The target is a helix-turn-helix transcriptional regulator from Sphingomonadales.

Target sequence: MRNGTYAPATLTHREIEILAMIANGLSAKEAAQSIGIAPRTVERHVENVRMKMRARNRVHMVTCAVGQGMLTVEPAGHAIAIEQMQQELDFH

Starting nanobody, numbered sequentially along the chain: QVQLQESGGGLVQAGGSLRLSCAASGSISSINTMTWYRQAPGKQREWVATMINGGILVYASSVEGRFTLSRDNAKNTVYLQMNSLKPEDTAVYYCNLRQNYGEYWGQGTQVTVSS

All structures and effects on binding are computed estimates, not measured results.

## Mutant 1: I56->H

Binder I56, in CDR2, rests against target A20, M21, N24 and L26. Relative to the baseline, initially the starting design, I56->H is predicted to bind far worse. No reliable pose emerges, suggesting that this largely hydrophobic patch accommodates a polar ring poorly.

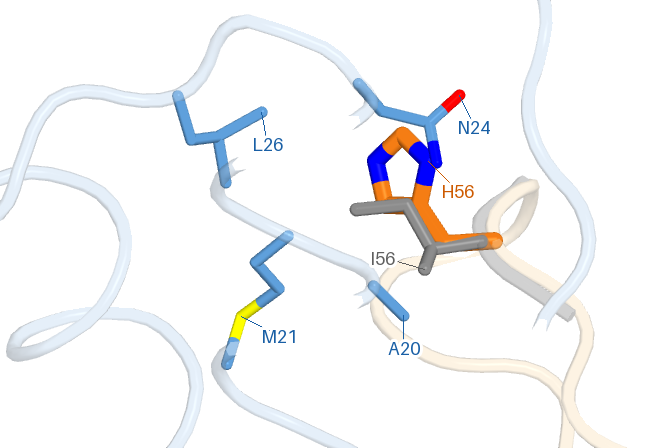
I56->H overlaid on the baseline pose near target A20, M21, N24 and L26, with the old side chain gray, the new one orange and target residues blue. Throughout, dashed lines are the polar contacts of just the one model drawn; the text goes by what most predictions agree on, which may be fewer bonds.

## Mutant 2: I31->L/I52->W/V58->Y

Binder I31 (CDR1) touches target Q33 and S34, while in CDR2, I52 meets target E17 and M21 and V58 meets target A81. Predicted binding strength is far below the baseline. The binder cannot be placed with confidence. Two large aromatics may crowd the interface, but no substitution is isolated.

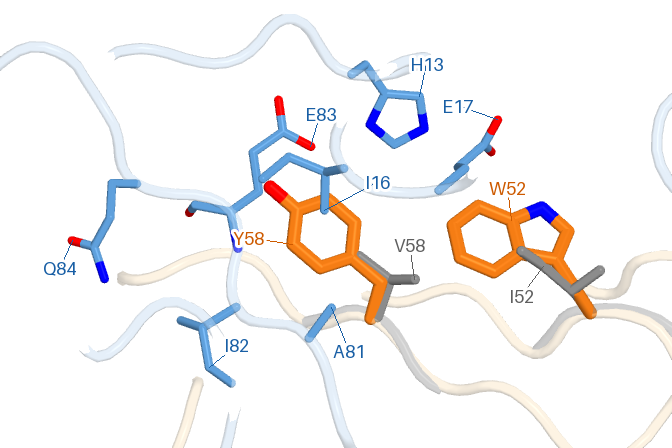
V58->Y and I52->W overlaid on the baseline pose near target I16, E17 and A81.

## Mutant 3: I52->T

Binder I52 lies against target E17 and M21. In predicted binding, I52->T loses to the baseline by a wide margin. The pose is again uncertain. Threonine keeps the branched shape but is smaller and polar, so hydrophobic contact with target M21 probably matters.

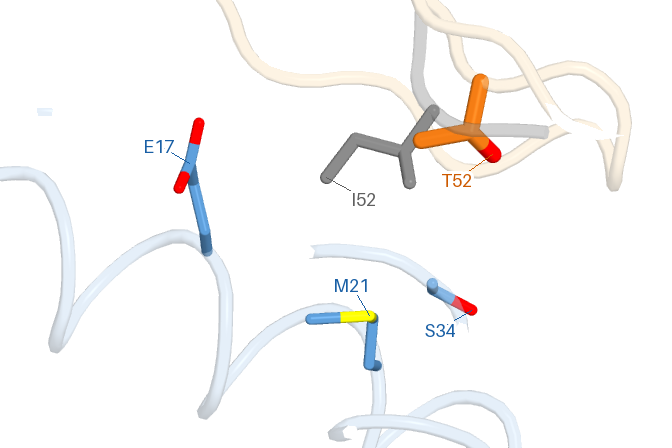
I52->T overlaid on the baseline pose near target E17, M21 and S34.

## Mutant 4: Y59->L

Binder Y59 (CDR2) touches target I80 and forms backbone-to-backbone hydrogen bonds with target A81 and E83. Relative to the baseline, Y59->L is predicted to bind better, and it is carried forward. Leucine keeps these interactions and also reaches target I82, which may improve hydrophobic contact along the strand in this background.

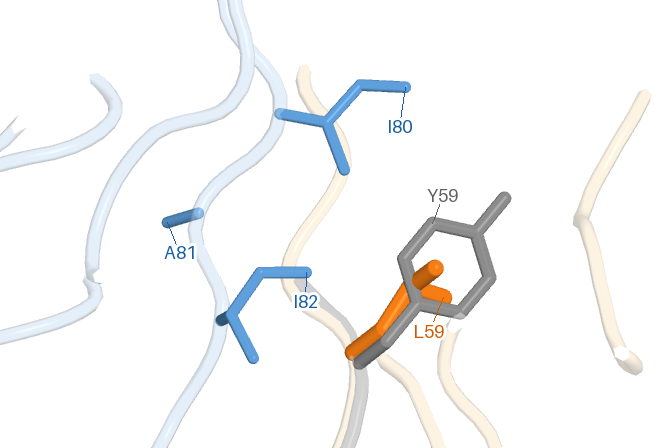
Y59->L beside target I80, A81 and I82.

## Mutant 5: N100->D

Binder N100 (CDR3) has no persistent target contact. Computed binding strength for N100->D is about level with the baseline, which stays. Aspartate is likewise unengaged, so its charge probably has little to act on, although binder N53 gains some packing against target S34.

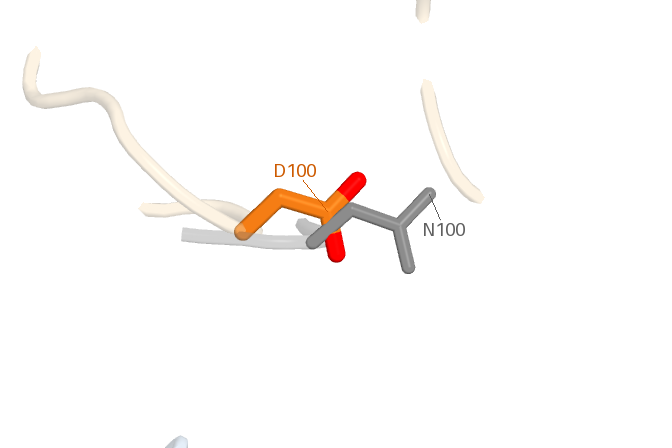
N100->D, with no target residue close enough to show.

## Mutant 6: I31->L/L57->I/L59->Y

Binder I31 touches target S34. L57 (CDR2) touches target I80 and bonds to the A81 backbone, and L59 contacts target I80 and I82. The predicted advantage goes heavily to the baseline. Binder L31 shifts to target Q33, I57 keeps its backbone bond but loses target I80, and Y59 preserves leucine's contacts. Binder S61 also loses target Q84. Reduced strand packing may contribute, though the substitutions cannot be separated.

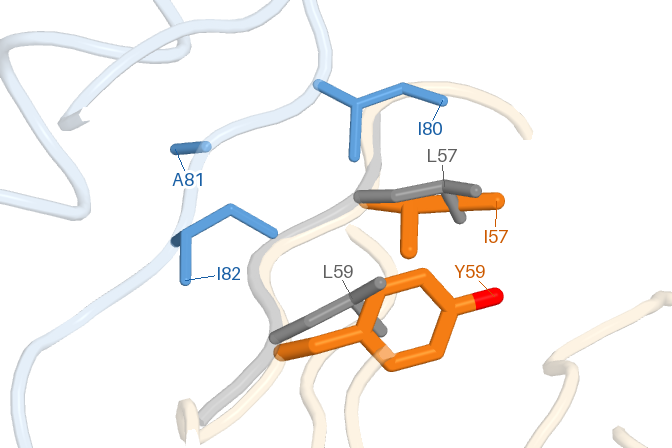
L59->Y and L57->I beside target I80, A81 and I82.

## Mutant 7: V58->R

Binder V58 sits against target E17 and A81. Relative to the baseline, V58->R is expected to bind far worse. Arginine forms salt bridges with target E17 and E83 and touches M85, but the binder adopts a different pose. The long, charged side chain probably does not fit the original arrangement, and the new ion pairs do not appear to compensate.

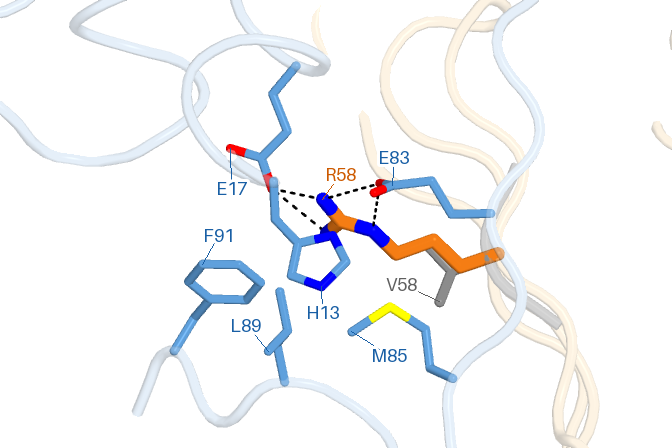
V58->R near target E17, E83 and M85, with the previous binder overlaid on the new pose.

## Mutant 8: N53->K/L57->P/L59->P

Binder N53 (CDR2) hydrogen-bonds to target S34, while L57 and L59 pair with the target strand through their backbones. Modelled binding strength falls far below the baseline, and no dependable pose is found. Proline lacks a backbone NH and plausibly breaks the pairing, although lysine may also contribute.

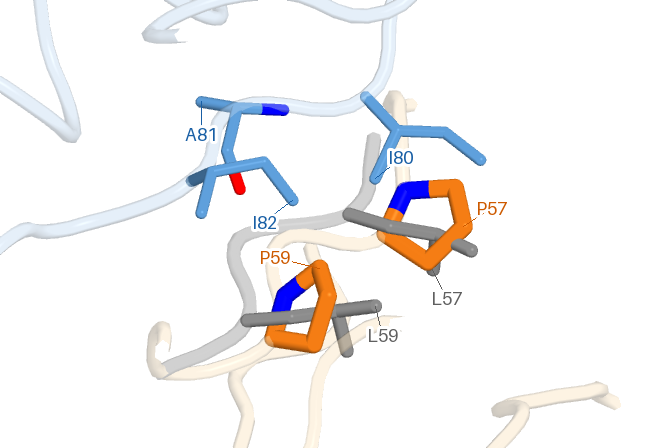
L59->P and L57->P overlaid on the baseline pose near target I80, A81 and I82.

## Mutant 9: L59->Y/R98->M/G102->K

Binder L59 contacts target I80 and I82, whereas R98 and G102 (CDR3) have no stable target partners. The predicted advantage goes to this mutant, which becomes the baseline. Binder M98 now meets target I35 and G36, K102 remains unengaged, and Y59 loses target I82 but keeps its backbone bonds. Binder T33, W47 and T50 gain hydrogen bonds to the target's S34 backbone, H13 and E17, respectively. A nonpolar methionine beside target I35 is a plausible source of the gain, but it is not tested alone.

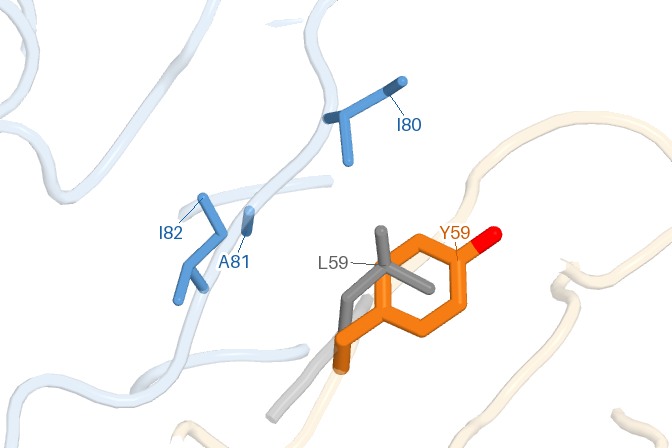
L59->Y beside target I80, A81 and I82.

## Mutant 10: M34->W

Binder M34 (CDR1) makes no lasting target contact. Relative to the baseline, M34->W is predicted to bind about the same, and it is not kept. Tryptophan also stays out of the interface, which probably explains the tie, though binder T50 adds packing against target E17.

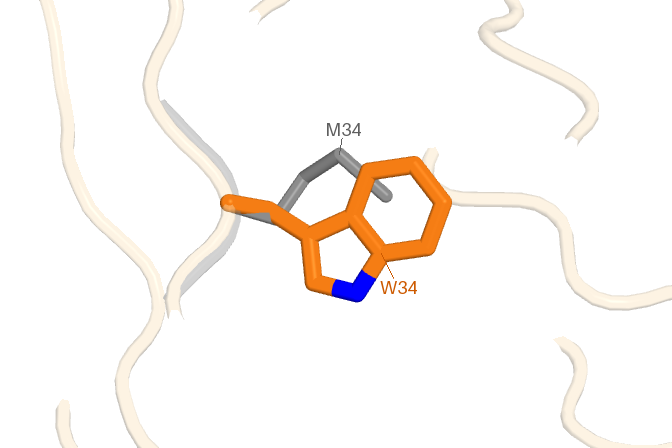
M34->W, with no target residue near enough to draw.

## Mutant 11: G55->Y

Binder G55 (CDR2) has no side chain and no consistent target contact. Predicted binding strength for G55->Y is higher than for the baseline, and the substitution is retained. Tyrosine lies against target N24 and H78, and its ring probably covers previously unused surface. Binder I31 and S61 also gain contacts with target S34 and E83, respectively.

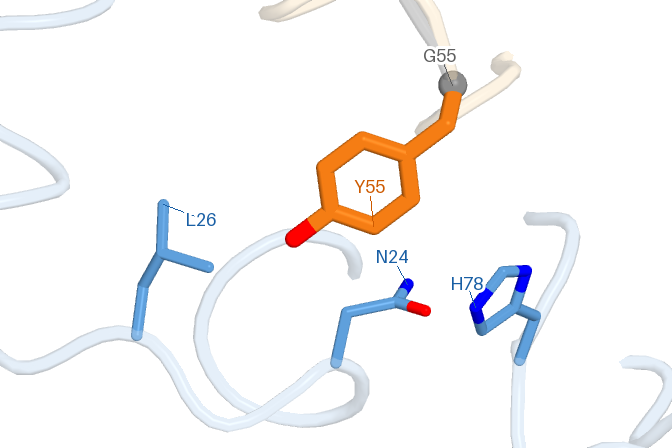
G55->Y beside target N24, L26 and H78.

## Mutant 12: T50->R

Binder T50 (CDR2) hydrogen-bonds to target E17. Against T50->R, the baseline holds a large predicted advantage. Arginine forms a salt bridge with that glutamate, but binder V58, S61 and M98 lose contacts with target I16, E83 and G36, respectively. Its bulk appears to cost more nearby than the charge pairing returns.

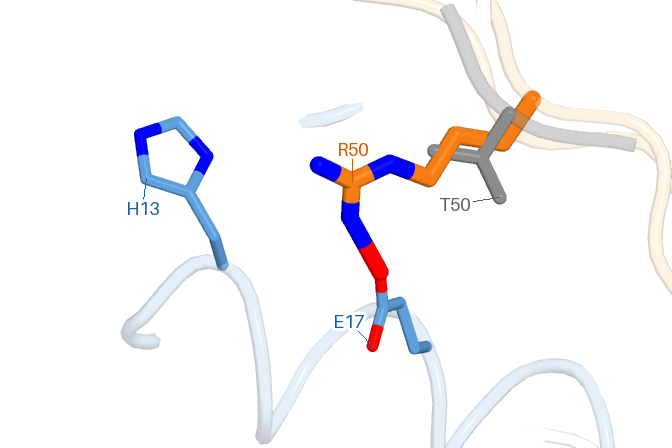
T50->R beside target H13 and E17.

## Mutant 13: T33->I/T50->E/Y55->R

Binder T33 (CDR1) bonds to the target S34 backbone and touches I35. Binder T50 bonds to target E17, and Y55 covers target N24 and H78. Relative to the baseline, the mutant is predicted to bind far worse, with no trustworthy pose. Isoleucine removes a hydroxyl, glutamate may repel target E17, and arginine replaces a useful ring, so any of them could be responsible.

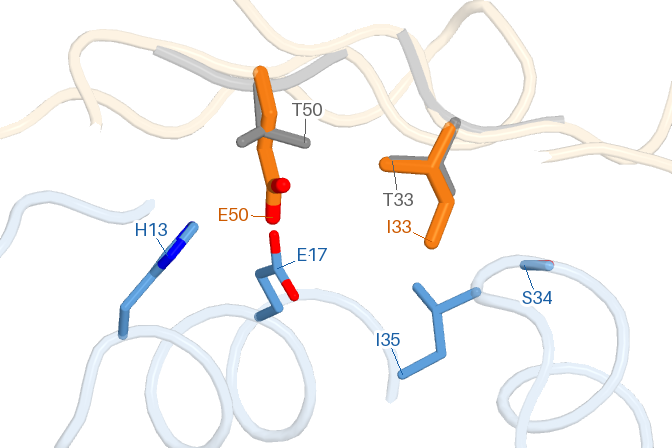
T33->I and T50->E overlaid on the baseline pose near target E17, S34 and I35.

## Mutant 14: I56->N

Binder I56 still contacts target A20, M21, N24 and L26. Computed binding strength for I56->N is much lower than for the baseline. Asparagine keeps target M21 and hydrogen-bonds to N24, but gives up A20 and L26, and binder S61 loses its packing with target E83. Together with the histidine result, this suggests that the patch needs a hydrophobic partner.

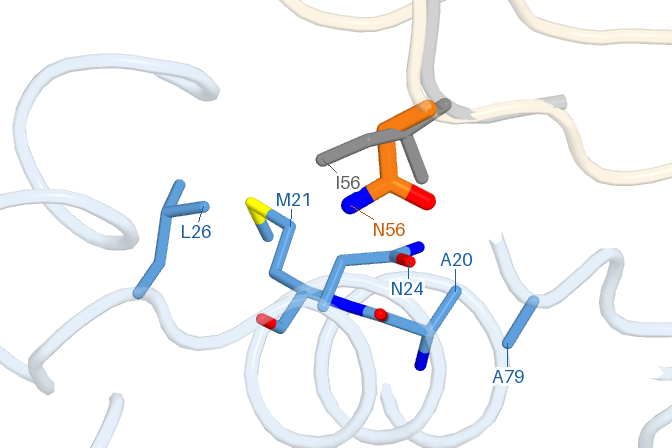
I56->N beside target A20, M21, N24 and L26.

## Mutant 15: T33->A/I52->F/V58->R

Binder T33 engages target S34 and I35, I52 meets target E17 and M21, and V58 meets target I16 and A81. Predictions strongly favor the baseline, and the mutant's pose is unresolved. V58->R is unfavorable alone in mutant 7 and may suffice here, leaving the other two effects unknown.

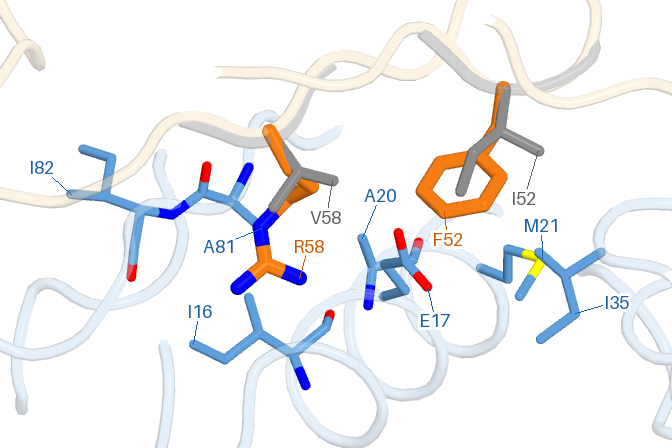
I52->F and V58->R overlaid on the baseline pose near target I16, E17, M21 and A81.

## Mutant 16: T33->M

Binder T33 touches target I35 and hydrogen-bonds to the S34 backbone. Relative to the baseline, T33->M is expected to bind far worse. Methionine keeps the I35 contact but not the bond. Binder T50 and I52 also lose target E17, and V58 loses target I16. A small hydroxyl-bearing residue probably helps seat the binder against the target helices.

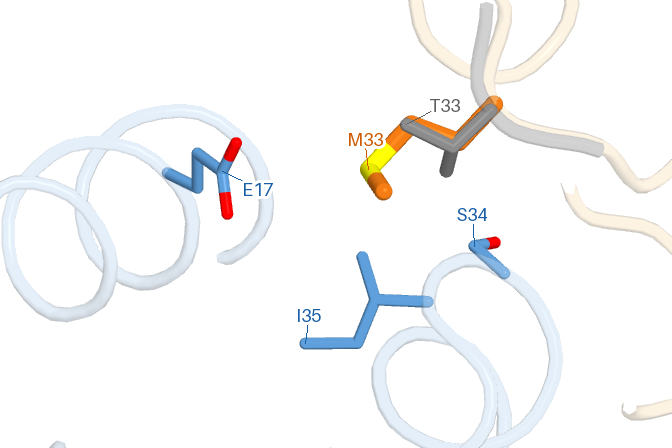
T33->M beside target E17, S34 and I35.

## Mutant 17: Y59->I

Binder Y59 touches target I80 and pairs with the A81 and E83 backbone. Predicted binding strength for Y59->I is lower than for the baseline. The pairing survives and binder S61 gains bonding to the target E83 backbone, but the I80 contact disappears. Binder W47 loses its bond to target H13, and T50 and I52 lose target E17. Isoleucine, branching nearer the backbone, may reach target I80 less readily than leucine or tyrosine.

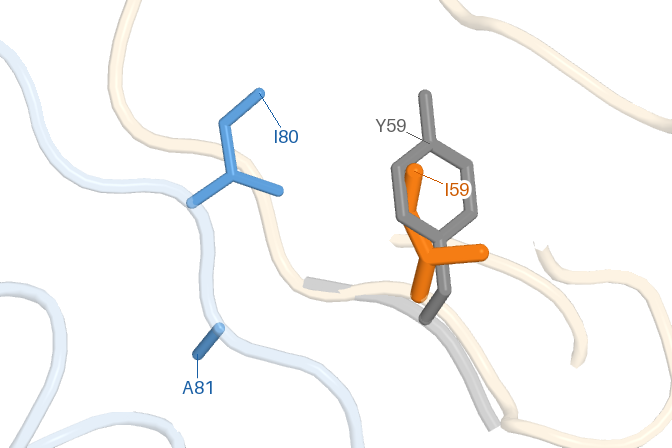
Y59->I beside target I80 and A81.

## Mutant 18: I31->G/N53->I/Y55->F

Binder I31 touches target Q33 and S34, N53 bonds to target S34, and Y55 covers target N24 and H78. The predicted advantage goes to the baseline. Glycine only grazes the target, isoleucine trades the hydrogen bond for contact with target L26, and binder T50 loses its bond to target E17. Phenylalanine preserves tyrosine's contacts, so the other two substitutions are likelier causes, though neither is isolated.

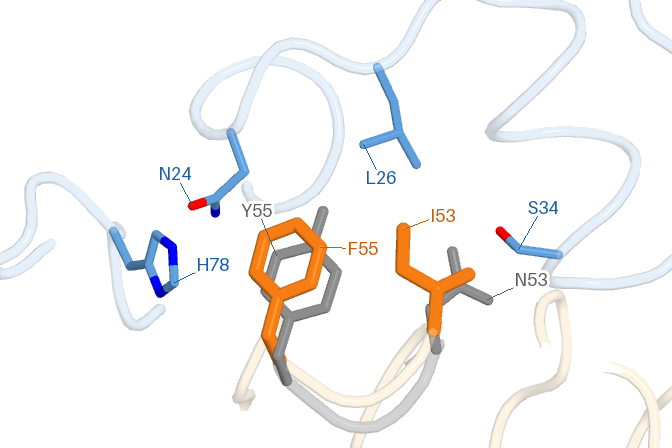
Y55->F and N53->I beside target N24, L26, S34 and H78.

## Final design and target preferences

The best design is mutant 11, which differs from the start by G55->Y/R98->M/G102->K. It has a confidently modelled interface and is predicted to bind far better than the starting nanobody.

Final sequence: QVQLQESGGGLVQAGGSLRLSCAASGSISSINTMTWYRQAPGKQREWVATMINGYILVYASSVEGRFTLSRDNAKNTVYLQMNSLKPEDTAVYYCNLMQNYKEYWGQGTQVTVSS

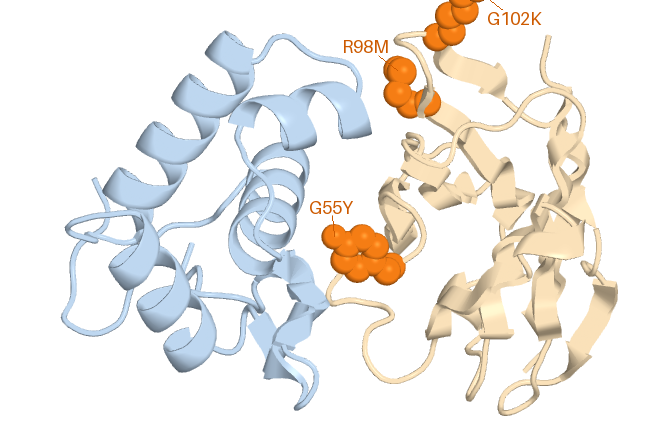
The final complex, with the target pale blue, the binder pale orange and side chains that differ from the start shown as orange spheres.

The predictions favor an interface centered on CDR2. Against the target helices, they prefer the hydrophobic isoleucines at binder 52 and 56, compact valine at 58, and threonines at 33 and 50 that hydrogen-bond to the target's S34 backbone and E17. Binder 57 and 59 pair backbones with the target strand at A81 and E83, and leucine or tyrosine at 59 also covers target I80. Tyrosine at binder 55 extends the interface to target N24 and H78. Methionine at binder 98, isoleucine at 31 and asparagine at 53 also appear useful, on evidence from combined substitutions only.

The predictions disfavor polar replacements at binder 52 or 56, methionine at 33, isoleucine at 59, and probably proline in the paired strand. Arginine at binder 50 or 58 is also unfavorable, even though it forms salt bridges with the target's glutamates.